# Antibody variants against a bacterial DUF1842 domain-containing protein

Target, a DUF1842 domain-containing protein: MSTQSNLAGAYLAQGTIGNVGMPGAPIVHFSFVVVPSQHKVSGAVQITQATENGNYSGQVTGTLYATGLGNVTQIVAVKGTIHSEGVMPIEIPFEAHLAIDGSWNGTGGFSYANTHVESVPVTSK

Starting antibody Fv, numbered sequentially along each chain: VH: QITLKESGPTLVKPTQTLTLTCTVSGFSLTDEAVNWIRQPPGKALEWLGVIFPPGVVVYNAAFMSRLTITKDNSKNQVVLTMNNMDPVDTATYYCARKHEDIALVSLAYWGQGTLVTVSS VL: DIQMTQSPSSLSASVGDRVTITCKASQDISDYLAWYQQKPGKAPKLLIYDATNRFTGVPDRFSGSGYGTDFTFTISSLQPEDIATYFCQQYYDVPLTFGQGTKLEIK

The predicted pose of the binder on its target:
């Protein structure tokens, strides 16, 4: 029987989605409140990228789905609106998905603006 | 009554794109994941991927470069698209899901399968 | 990828015999293991989940055991309707993988 983040109630999950250490790669830094009993996830994302106007931040909400697999035990899908951190803040839609274990390690992807990133590491902090 | 049914072409030429549709009934795609599996004649079953209720897809890496799985919750349809078909892709293609009362991914409900032949 | 190796590949037995099929995983998969029955031209049918639990409606003569890497499927008293191919499947990790199958025939 596979049980992660079980029935104990809400908890915090923090980490990154992206190829940390790869020059120019956009990295999503997340801080989520997870309520497993309600299948809910909410919190903040910050995107960093070493390009002009490559940084964004915003709030997301979404769902958590228990897969029944032994290793990829959870699927998380979140969406929300992020805004650029530059001189002219622009609000844009953001989506991310994570296929992770109970410690929030695994793989994921995300989309914002004209950027789509897939099959990158999800690493817990 | 829970059912899954695969539909699409039964003959495809090499290099063409295969599109198969799994039509589900008796449950909502917002509640349960749907898997695609294939079985070449006389060979073991091969898992292609799964689409989960939130819309997230996990693919078998061996097929990932040419495989797309999507769904339309309102039409009760899950669609498999596989590019650049080759004679080795000849197989019976199934969609399947787990039982709702079992938390783990043991596949209790299967479609009848559709044989796809890839030949010149 | 987790490889599932099944033995034997084929088996011939008489009605009433005890039949045993084994499945070995290339790594520890705990009890994340299912057994299926597949008859010619038909979709697989789930028999055993979590290595040891019979699925609803499955007759008592079918059973499974094992944990970790070595798993066994048993038919305690073979019936004529049990002619089929049997295979295991792991769901510990992606990709989900299946054994190559054991074809069971009646003598």
């Amino acid at each position: 029987m596979s049980t992660q983040s079980n029935l104990a109630g809400a908890y915090l999950a923090q980490g990154t989605i992206g190829n940390v250490g790869m020059p120019g790669a956009p990295i999503v830094h997340f801080s989520f409140v997870v309520v497993p009993s309600q299948h809910k996830v909410s919190g903040a994302v910050q995107i960093t990228q070493a390009t002009e106007n490559g940084n964004y931040s915003g709030q997301v909400t979404g769902t958590l789905y228990a897969t029944g697999l032994g290793n990829v035990t959870q699927i998380v899908a979140v969406k929300g609106t992020i805004h650029s951190e530059g001189v002219m803040p622009i609000e844009i839609p953001f989506e991310a998905h994570l296929a992770i274990d109970g410690s929030w390690n695994g793989t994921g992807g995300f989309s914002y603006a004209n950027t789509h990133v897939e099959s990158v590491p999800v690493t817990s902090k | 009554q829970i059912t899954l049914k695969e539909s699409g072409p039964t003959l495809v030429k090499p290099t063409q794109t295969l599109t198969l549709t799994c039509t589900v009934s008796g449950f909502s795609l917002t509640d349960e994941a749907v898997n695609w599996i294939r079985q070449p004649p006389g060979k073991a079953l091969e898992w292609l991927g799964v689409i989960f209720p939130p819309g997230v897809v996990v693919y078998n890496a061996a097929f990932m470069s040419r495989l797309t799985i999507t769904k339309d919750n309102s039409k009760n349809q899950v669609v498999l698209t596989m590019n650049n078909m080759d004679p080795v892709d000849t197989a019976t293609y199934y969609c399947a899901r787990k039982h709702e009362d079992i938390a783990l991914v043991s596949l209790a409900y299967w479609g009848q399968g559709t044989l796809v032949t890839v030949s010149s | 990828d987790i490889q599932m190796t099944q033995s034997p590949s084929s088996l011939s037995a008489s009605v009433g015999d005890r039949v045993t099929i084994t499945c070995k995983a290339s790594q520890d998969i705990s009890d994340y293991l299912a057994w299926y029955q597949q008859k010619p031209g038909k979709a697989p049918k789930l028999l055993i989940y979590d290595a040891t639990n019979r699925f609803t409606g499955v007759p008592d003569r079918f059973s499974g055991s094992g944990y970790g890497t070595d798993f066994t499927f048993t038919i305690s008293s073979l019936q004529p309707e049990d002619i089929a191919t049997y295979f295991c499947q792991q769901y510990y990790d992606v990709p989900l993988t299946f054994g190559q199958g054991t074809k069971l025939e009646i003598k």

All structures and binding outcomes described here come from computation, not measurement.

## Heavy-chain Val58→Ile and light-chain Tyr92→His

Heavy-chain Val58 grazes target Ile75 and Ala99, while light-chain Tyr92 lies against target Gly70 and Asn71 and forms backbone hydrogen bonds with both. Substituting isoleucine and histidine is predicted to destabilize the complex greatly. The candidate cannot be placed reliably on the target, so no contacts explain the loss, and neither edit can be singled out.

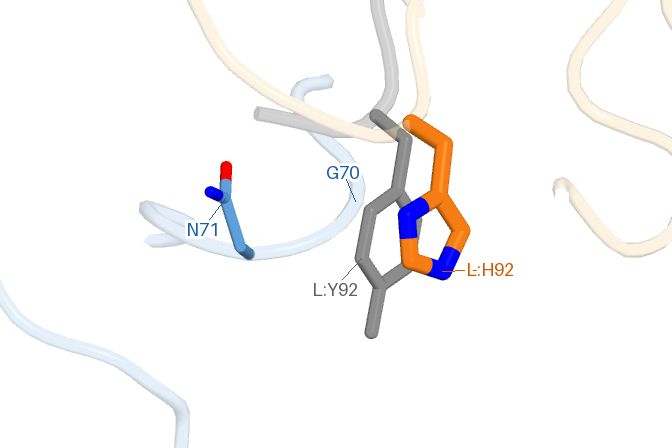
Light-chain Tyr92→His beside target Gly70 and Asn71, with the old side chain gray, the new one orange and target residues blue. The close-ups each come from a single predicted structure, whose polar contacts are dashed; only those that persist from model to model count as bonds in the text.

## Heavy-chain Pro54→Val

Valine replaces heavy-chain Pro54, which rests against target Tyr65. Computed binding goes down, and the proline stays. Valine meets target Ala77 instead, which suggests that this small contact is a poor exchange for a proline ring against an aromatic side chain.

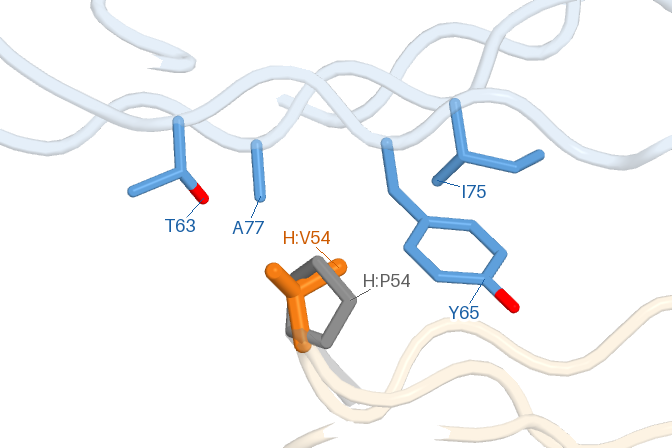
Heavy-chain Pro54→Val with target Thr63, Tyr65, Ile75 and Ala77.

## Heavy-chain Val105→Met

Heavy-chain Val105, in CDR-H3, contacts target Gly68 and Leu69 and shares a backbone hydrogen bond with that glycine. Methionine here is predicted to stabilize the complex greatly, and this candidate becomes the parent sequence. The hydrogen bond persists, while packing centers on target Leu69. A longer, flexible hydrophobic side chain may fit the leucine better than branched valine does.

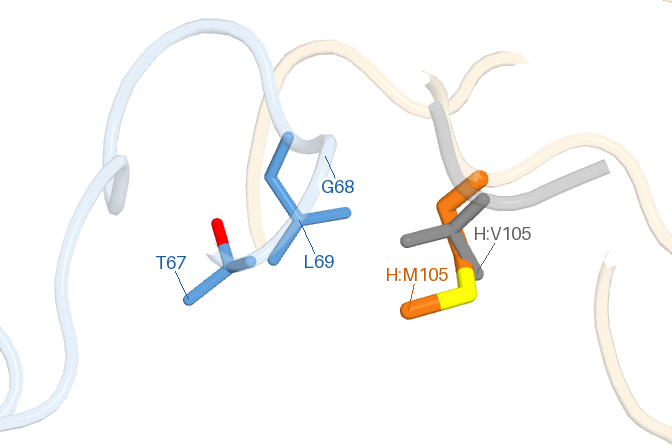
Heavy-chain Val105→Met with target Thr67, Gly68 and Leu69.

## Heavy-chain Asp31→Ile and Met105→Ile

Isoleucine replaces both heavy-chain Asp31, which brushes target Tyr65, and heavy-chain Met105, which engages target Gly68 and Leu69. The candidate is expected to be a much weaker binder. Heavy-chain Ile31 finds no lasting contact, while Ile105 keeps the backbone bond and touches target Thr67, Gly68 and Leu69. Branching near the backbone may suit position 105 poorly, although the other edit could share the blame.

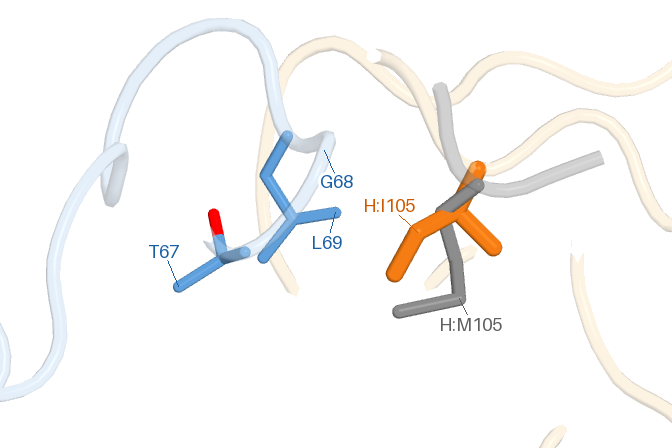
Heavy-chain Met105→Ile with target Thr67, Gly68 and Leu69.

## Heavy-chain Phe52→Met

Heavy-chain Phe52, in CDR-H2, sits against target Tyr65, Thr67 and Ile75. Its replacement by methionine is strongly disfavored by the calculation. No dependable bound arrangement emerges, so the cause is uncertain, but a flexible chain may be unable to bridge these residues as a broad, rigid ring does.

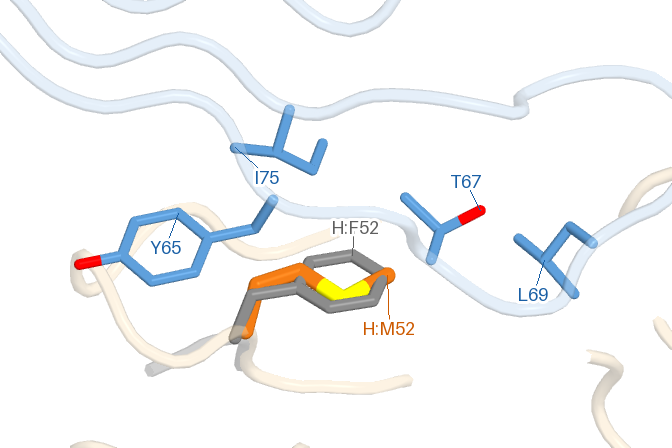
Heavy-chain Phe52→Met with target Tyr65, Thr67, Leu69 and Ile75.

## Light-chain Tyr92→Phe and Asp93→Gly

These edits remove the hydroxyl of light-chain Tyr92, which lies along target Gly70 and Asn71, and the side chain of light-chain Asp93, a hydrogen-bond partner of that asparagine. Computed binding is about the same, and the parent sequence stands. Phenylalanine preserves the packing and backbone bonds, while glycine only skims target Asn71. Both the hydroxyl and the aspartate's hydrogen bond appear dispensable.

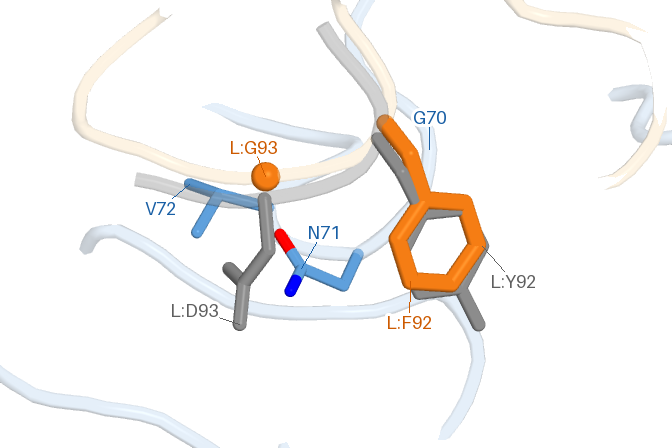
Light-chain Tyr92→Phe and Asp93→Gly with target Gly70, Asn71 and Val72.

## Heavy-chain Met105→Gln

Glutamine, similar in length but polar, replaces heavy-chain Met105 against target Leu69. Computed binding falls sharply. Glutamine keeps the backbone bond to target Gly68, touches Gly68 and Leu69, and adds a hydrogen bond to the Thr67 backbone. Elsewhere, light-chain Asp93 loses its bond to target Asn71. The added bond probably cannot repay the cost of taking an amide out of water and setting it against leucine.

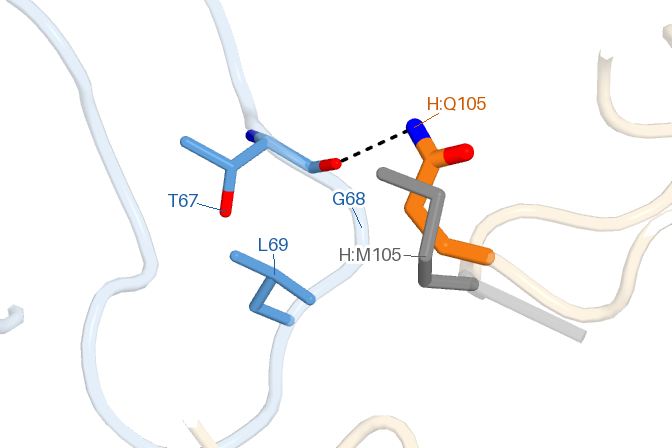
Heavy-chain Met105→Gln with target Thr67, Gly68 and Leu69.

## Heavy-chain Pro53→Gln and Leu104→Arg

Heavy-chain Pro53 contacts target Tyr65, and heavy-chain Leu104 contacts target Gly68. Changing them to glutamine and arginine is expected to help, and both edits enter the parent sequence. Glutamine still meets target Tyr65, arginine makes only marginal contact with Gly68, and heavy-chain Pro54 now reaches target Ile75. Removing a proline may let CDR-H2 settle, or arginine may better suit a solvent-facing position. The pair does not separate these effects.

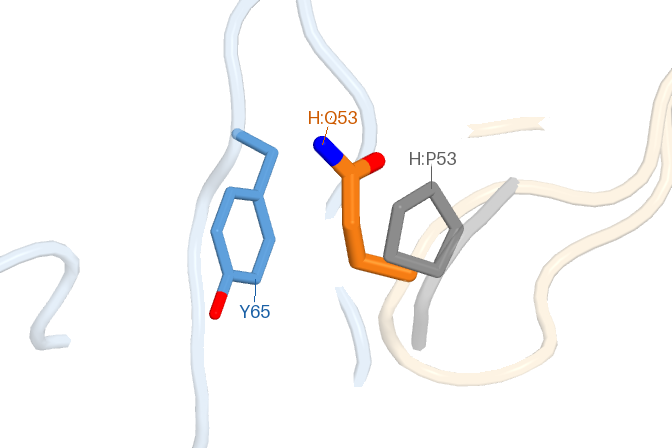
Heavy-chain Pro53→Gln with target Tyr65.

## Heavy-chain Gln53→Ile and Val56→Tyr

Isoleucine replaces heavy-chain Gln53 beside target Tyr65, and tyrosine replaces heavy-chain Val56, which covers target Ile75, Ala77 and His97. The pair is predicted to destabilize the complex. Isoleucine retains the Tyr65 contact, while the new tyrosine meets target Ile75, His97 and Ala99. Its ring may be too bulky for this strand surface, though neither edit is tested alone.

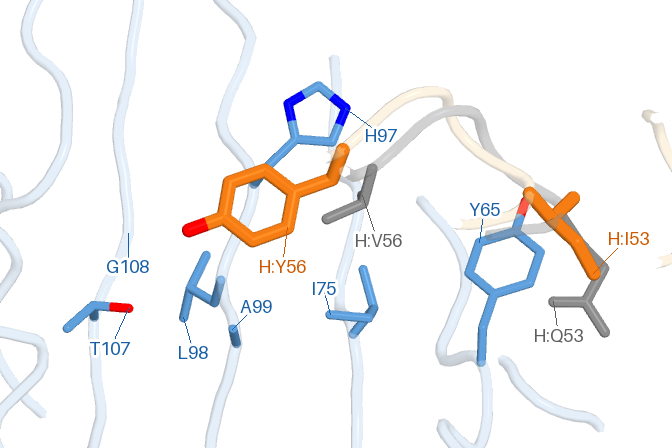
Heavy-chain Val56→Tyr and Gln53→Ile with target residues including Tyr65, Ile75, His97 and Ala99.

## Heavy-chain Val56→Leu and light-chain Tyr32→Pro

Heavy-chain Val56, on target Ile75, Ala77 and His97, becomes leucine, while light-chain Tyr32, on target Leu69 and Gly70, becomes proline. A much weaker binder is expected. Leucine still touches target Ile75 and His97, but proline scarcely reaches Gly70. Although light-chain Tyr91 gains a backbone bond to target Gly70, heavy-chain Met105 loses target Leu69 and light-chain Asp93 loses its bond to target Asn71. Disrupted packing around that target leucine is a plausible cause.

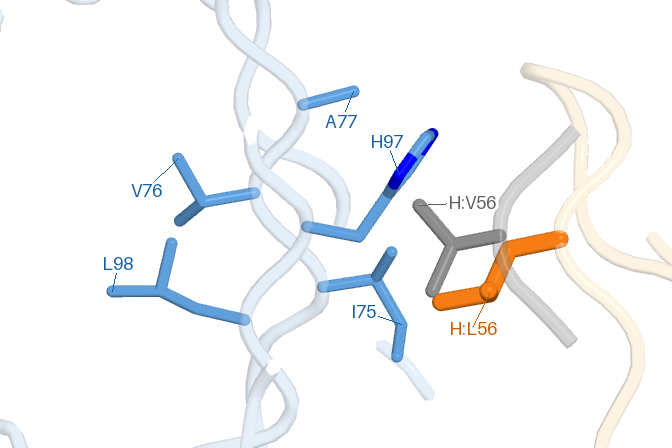
Heavy-chain Val56→Leu with target Ile75, Val76, Ala77, His97 and Leu98.

## Heavy-chain Met105→Gly and light-chain Tyr92→Leu

Glycine removes the side chain that heavy-chain Met105 lays on target Leu69, and leucine replaces light-chain Tyr92 at target Gly70 and Asn71. Together they are expected to hurt considerably. Both positions keep their backbone bonds, light-chain Tyr91 adds one to target Gly70, and light-chain Leu96 reaches target Leu69. These contacts seem unable to make up for the missing methionine, though the light-chain edit may also contribute.

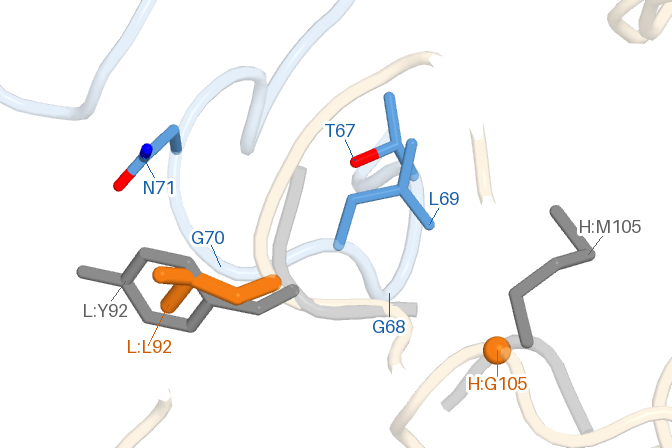
Light-chain Tyr92→Leu and heavy-chain Met105→Gly with target Thr67 through Asn71.

## Heavy-chain Ala103→Val and light-chain Tyr92→Ile

Heavy-chain Ala103 lightly touches target Gly68, while light-chain Tyr92 rests on target Gly70 and bonds to the backbone there and at Asn71. The candidate with valine and isoleucine is disfavored by the calculation. The contacts are essentially unchanged and do not explain the result. Both new residues branch near the backbone, which might strain their loops.

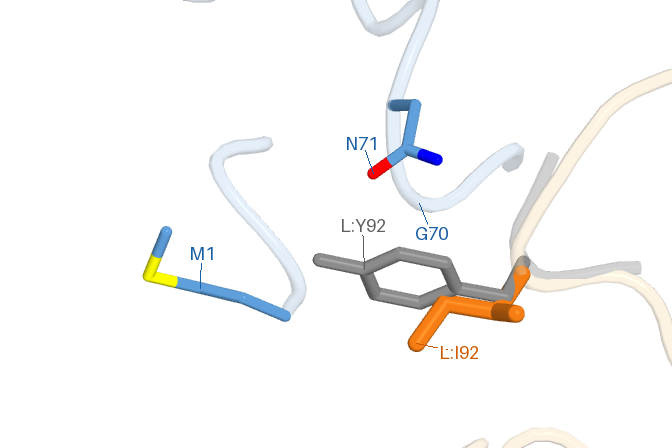
Light-chain Tyr92→Ile with target Met1, Gly70 and Asn71.

## Heavy-chain Val58→Leu and Ala103→Pro

Heavy-chain Val58 and Ala103 make glancing contacts with target Ala99 and Gly68, respectively. With leucine and proline in their places, computed binding goes up, and the candidate becomes the parent sequence. Leucine brushes target Leu69 and Val72 as well as Ala99, while proline remains at the fringe of Gly68. The gain could reflect better filling of a hydrophobic gap, a stiffer CDR-H3, or both.

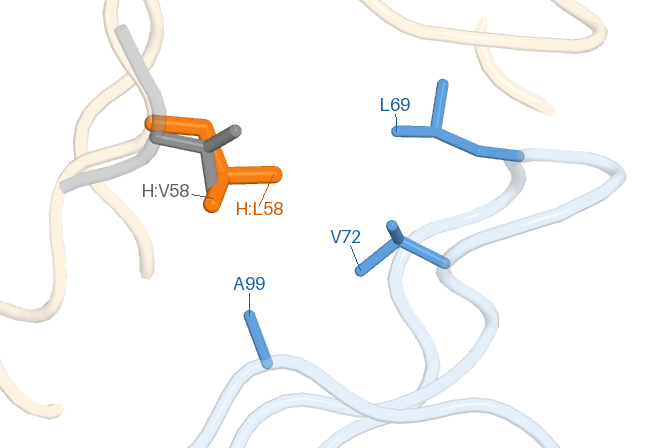
Heavy-chain Val58→Leu with target Leu69, Val72 and Ala99.

## Heavy-chain Gln53→Phe and Val56→Phe

Phenylalanine replaces heavy-chain Gln53, on target Tyr65, and heavy-chain Val56, on target Ile75 and His97. The predicted result is a large destabilization. The old contacts survive, and heavy-chain Phe56 extends to target Leu98 and Ala99. As with tyrosine, a ring at position 56 may crowd the interface, but both candidates also lose heavy-chain Gln53.

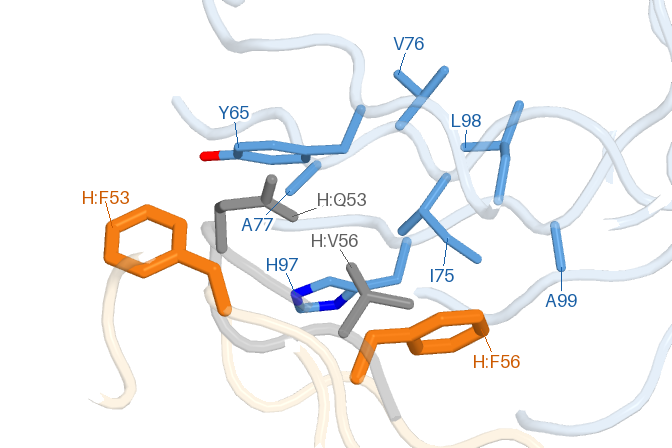
Heavy-chain Val56→Phe and Gln53→Phe with target residues including Tyr65, Ile75, His97, Leu98 and Ala99.

## Light-chain Tyr92→Asn and Asp93→Ile

Light-chain Tyr92, against target Gly70 and Asn71, becomes asparagine, and light-chain Asp93, hydrogen-bonded to target Asn71, becomes isoleucine. The calculation shows no clear preference, so neither edit is kept. Light-chain Asn92 loses the packing but holds the backbone bonds, isoleucine leans on target Asn71, and light-chain Leu96 gains contact with target Leu69. An aromatic ring thus seems optional at position 92, at least in this pairing.

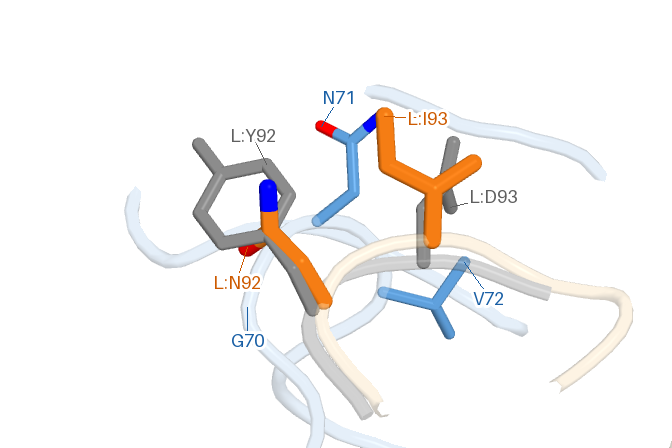
Light-chain Tyr92→Asn and Asp93→Ile with target Gly70, Asn71 and Val72.

## Heavy-chain Thr30→Val

Heavy-chain Thr30, which just reaches target Tyr65, becomes the similarly shaped valine. Computed binding hardly moves, and threonine is retained. Valine makes the same faint contact, so the position is probably too peripheral for its hydroxyl to matter.

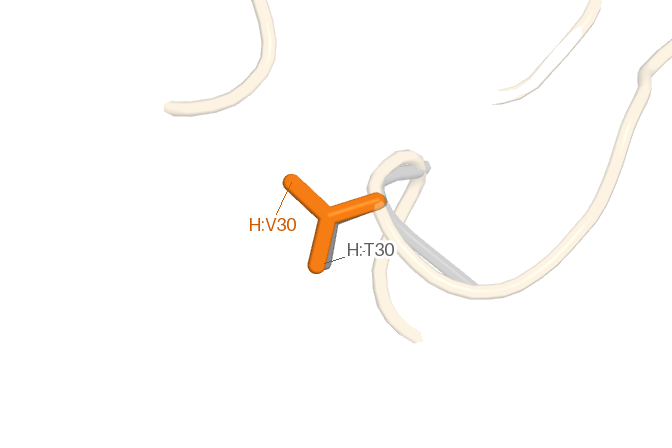
Heavy-chain Thr30→Val, with no target residue near enough to be drawn.

## Heavy-chain Arg104→Gln

Glutamine removes the charge of heavy-chain Arg104, which skims target Gly68. The edit is expected neither to help nor to hurt, and the parent sequence is unchanged. Glutamine touches that glycine just as lightly, while heavy-chain Met105 gains contact with it and heavy-chain Val56 loses target His97. A positive charge appears unnecessary here.

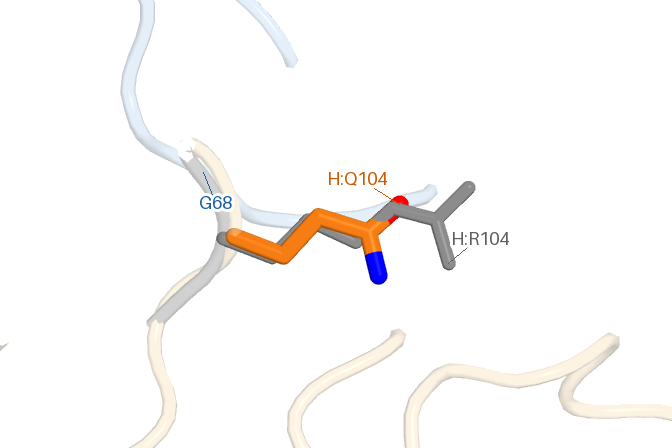
Heavy-chain Arg104→Gln with target Gly68.

## Heavy-chain Pro53→Gln, Val58→Leu, Ala103→Pro, Leu104→Arg and Val105→Met together

The best design overall carries these heavy-chain edits and the original light chain. Its interface is modelled with confidence, and it is expected to be a much stronger binder than the starting antibody.

Final sequence: VH: QITLKESGPTLVKPTQTLTLTCTVSGFSLTDEAVNWIRQPPGKALEWLGVIFQPGVVLYNAAFMSRLTITKDNSKNQVVLTMNNMDPVDTATYYCARKHEDIPRMSLAYWGQGTLVTVSS VL: DIQMTQSPSSLSASVGDRVTITCKASQDISDYLAWYQQKPGKAPKLLIYDATNRFTGVPDRFSGSGYGTDFTFTISSLQPEDIATYFCQQYYDVPLTFGQGTKLEIK

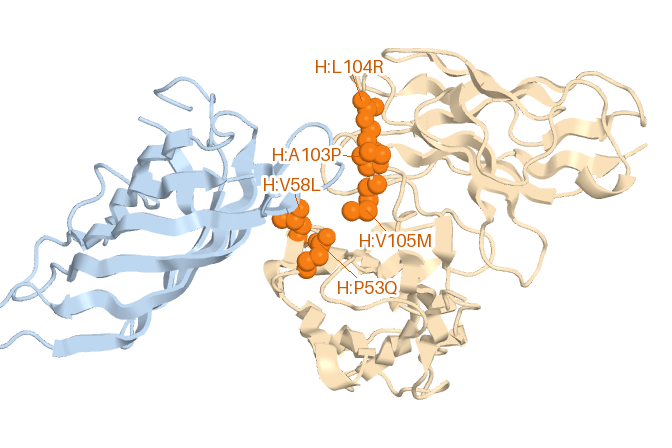
The whole final complex, with the target pale blue, the binder pale orange and side chains that differ from the start as orange spheres.

The predictions favor a binder that grips the target loop from Thr67 to Asn71 through backbone hydrogen bonds and hydrophobic packing. Heavy-chain position 105 and light-chain position 92 supply the backbone bonds, while heavy-chain Met105 and light-chain Tyr32 both contact target Leu69. The clearest preference is for a long, unbranched, nonpolar side chain at heavy-chain position 105.

On the neighboring strands, around target Tyr65, Ile75 and His97, the calculation favors heavy-chain Phe52 and Pro54. Paired edits also point, less firmly, to heavy-chain Gln53, a compact Val56, Leu58 and Pro103. Heavy-chain positions 30 and 104 and light-chain position 93 appear tolerant.

The predictions argue against valine or glutamine at heavy-chain position 105 and against giving up the rings at 52 and 54. Aromatic residues at heavy-chain position 56, isoleucine or glycine at 105, and proline at light-chain position 32 are suspect, as are histidine, leucine and isoleucine at light-chain position 92, though each appears only alongside another edit. On this surface, extra contacts do not by themselves raise computed binding.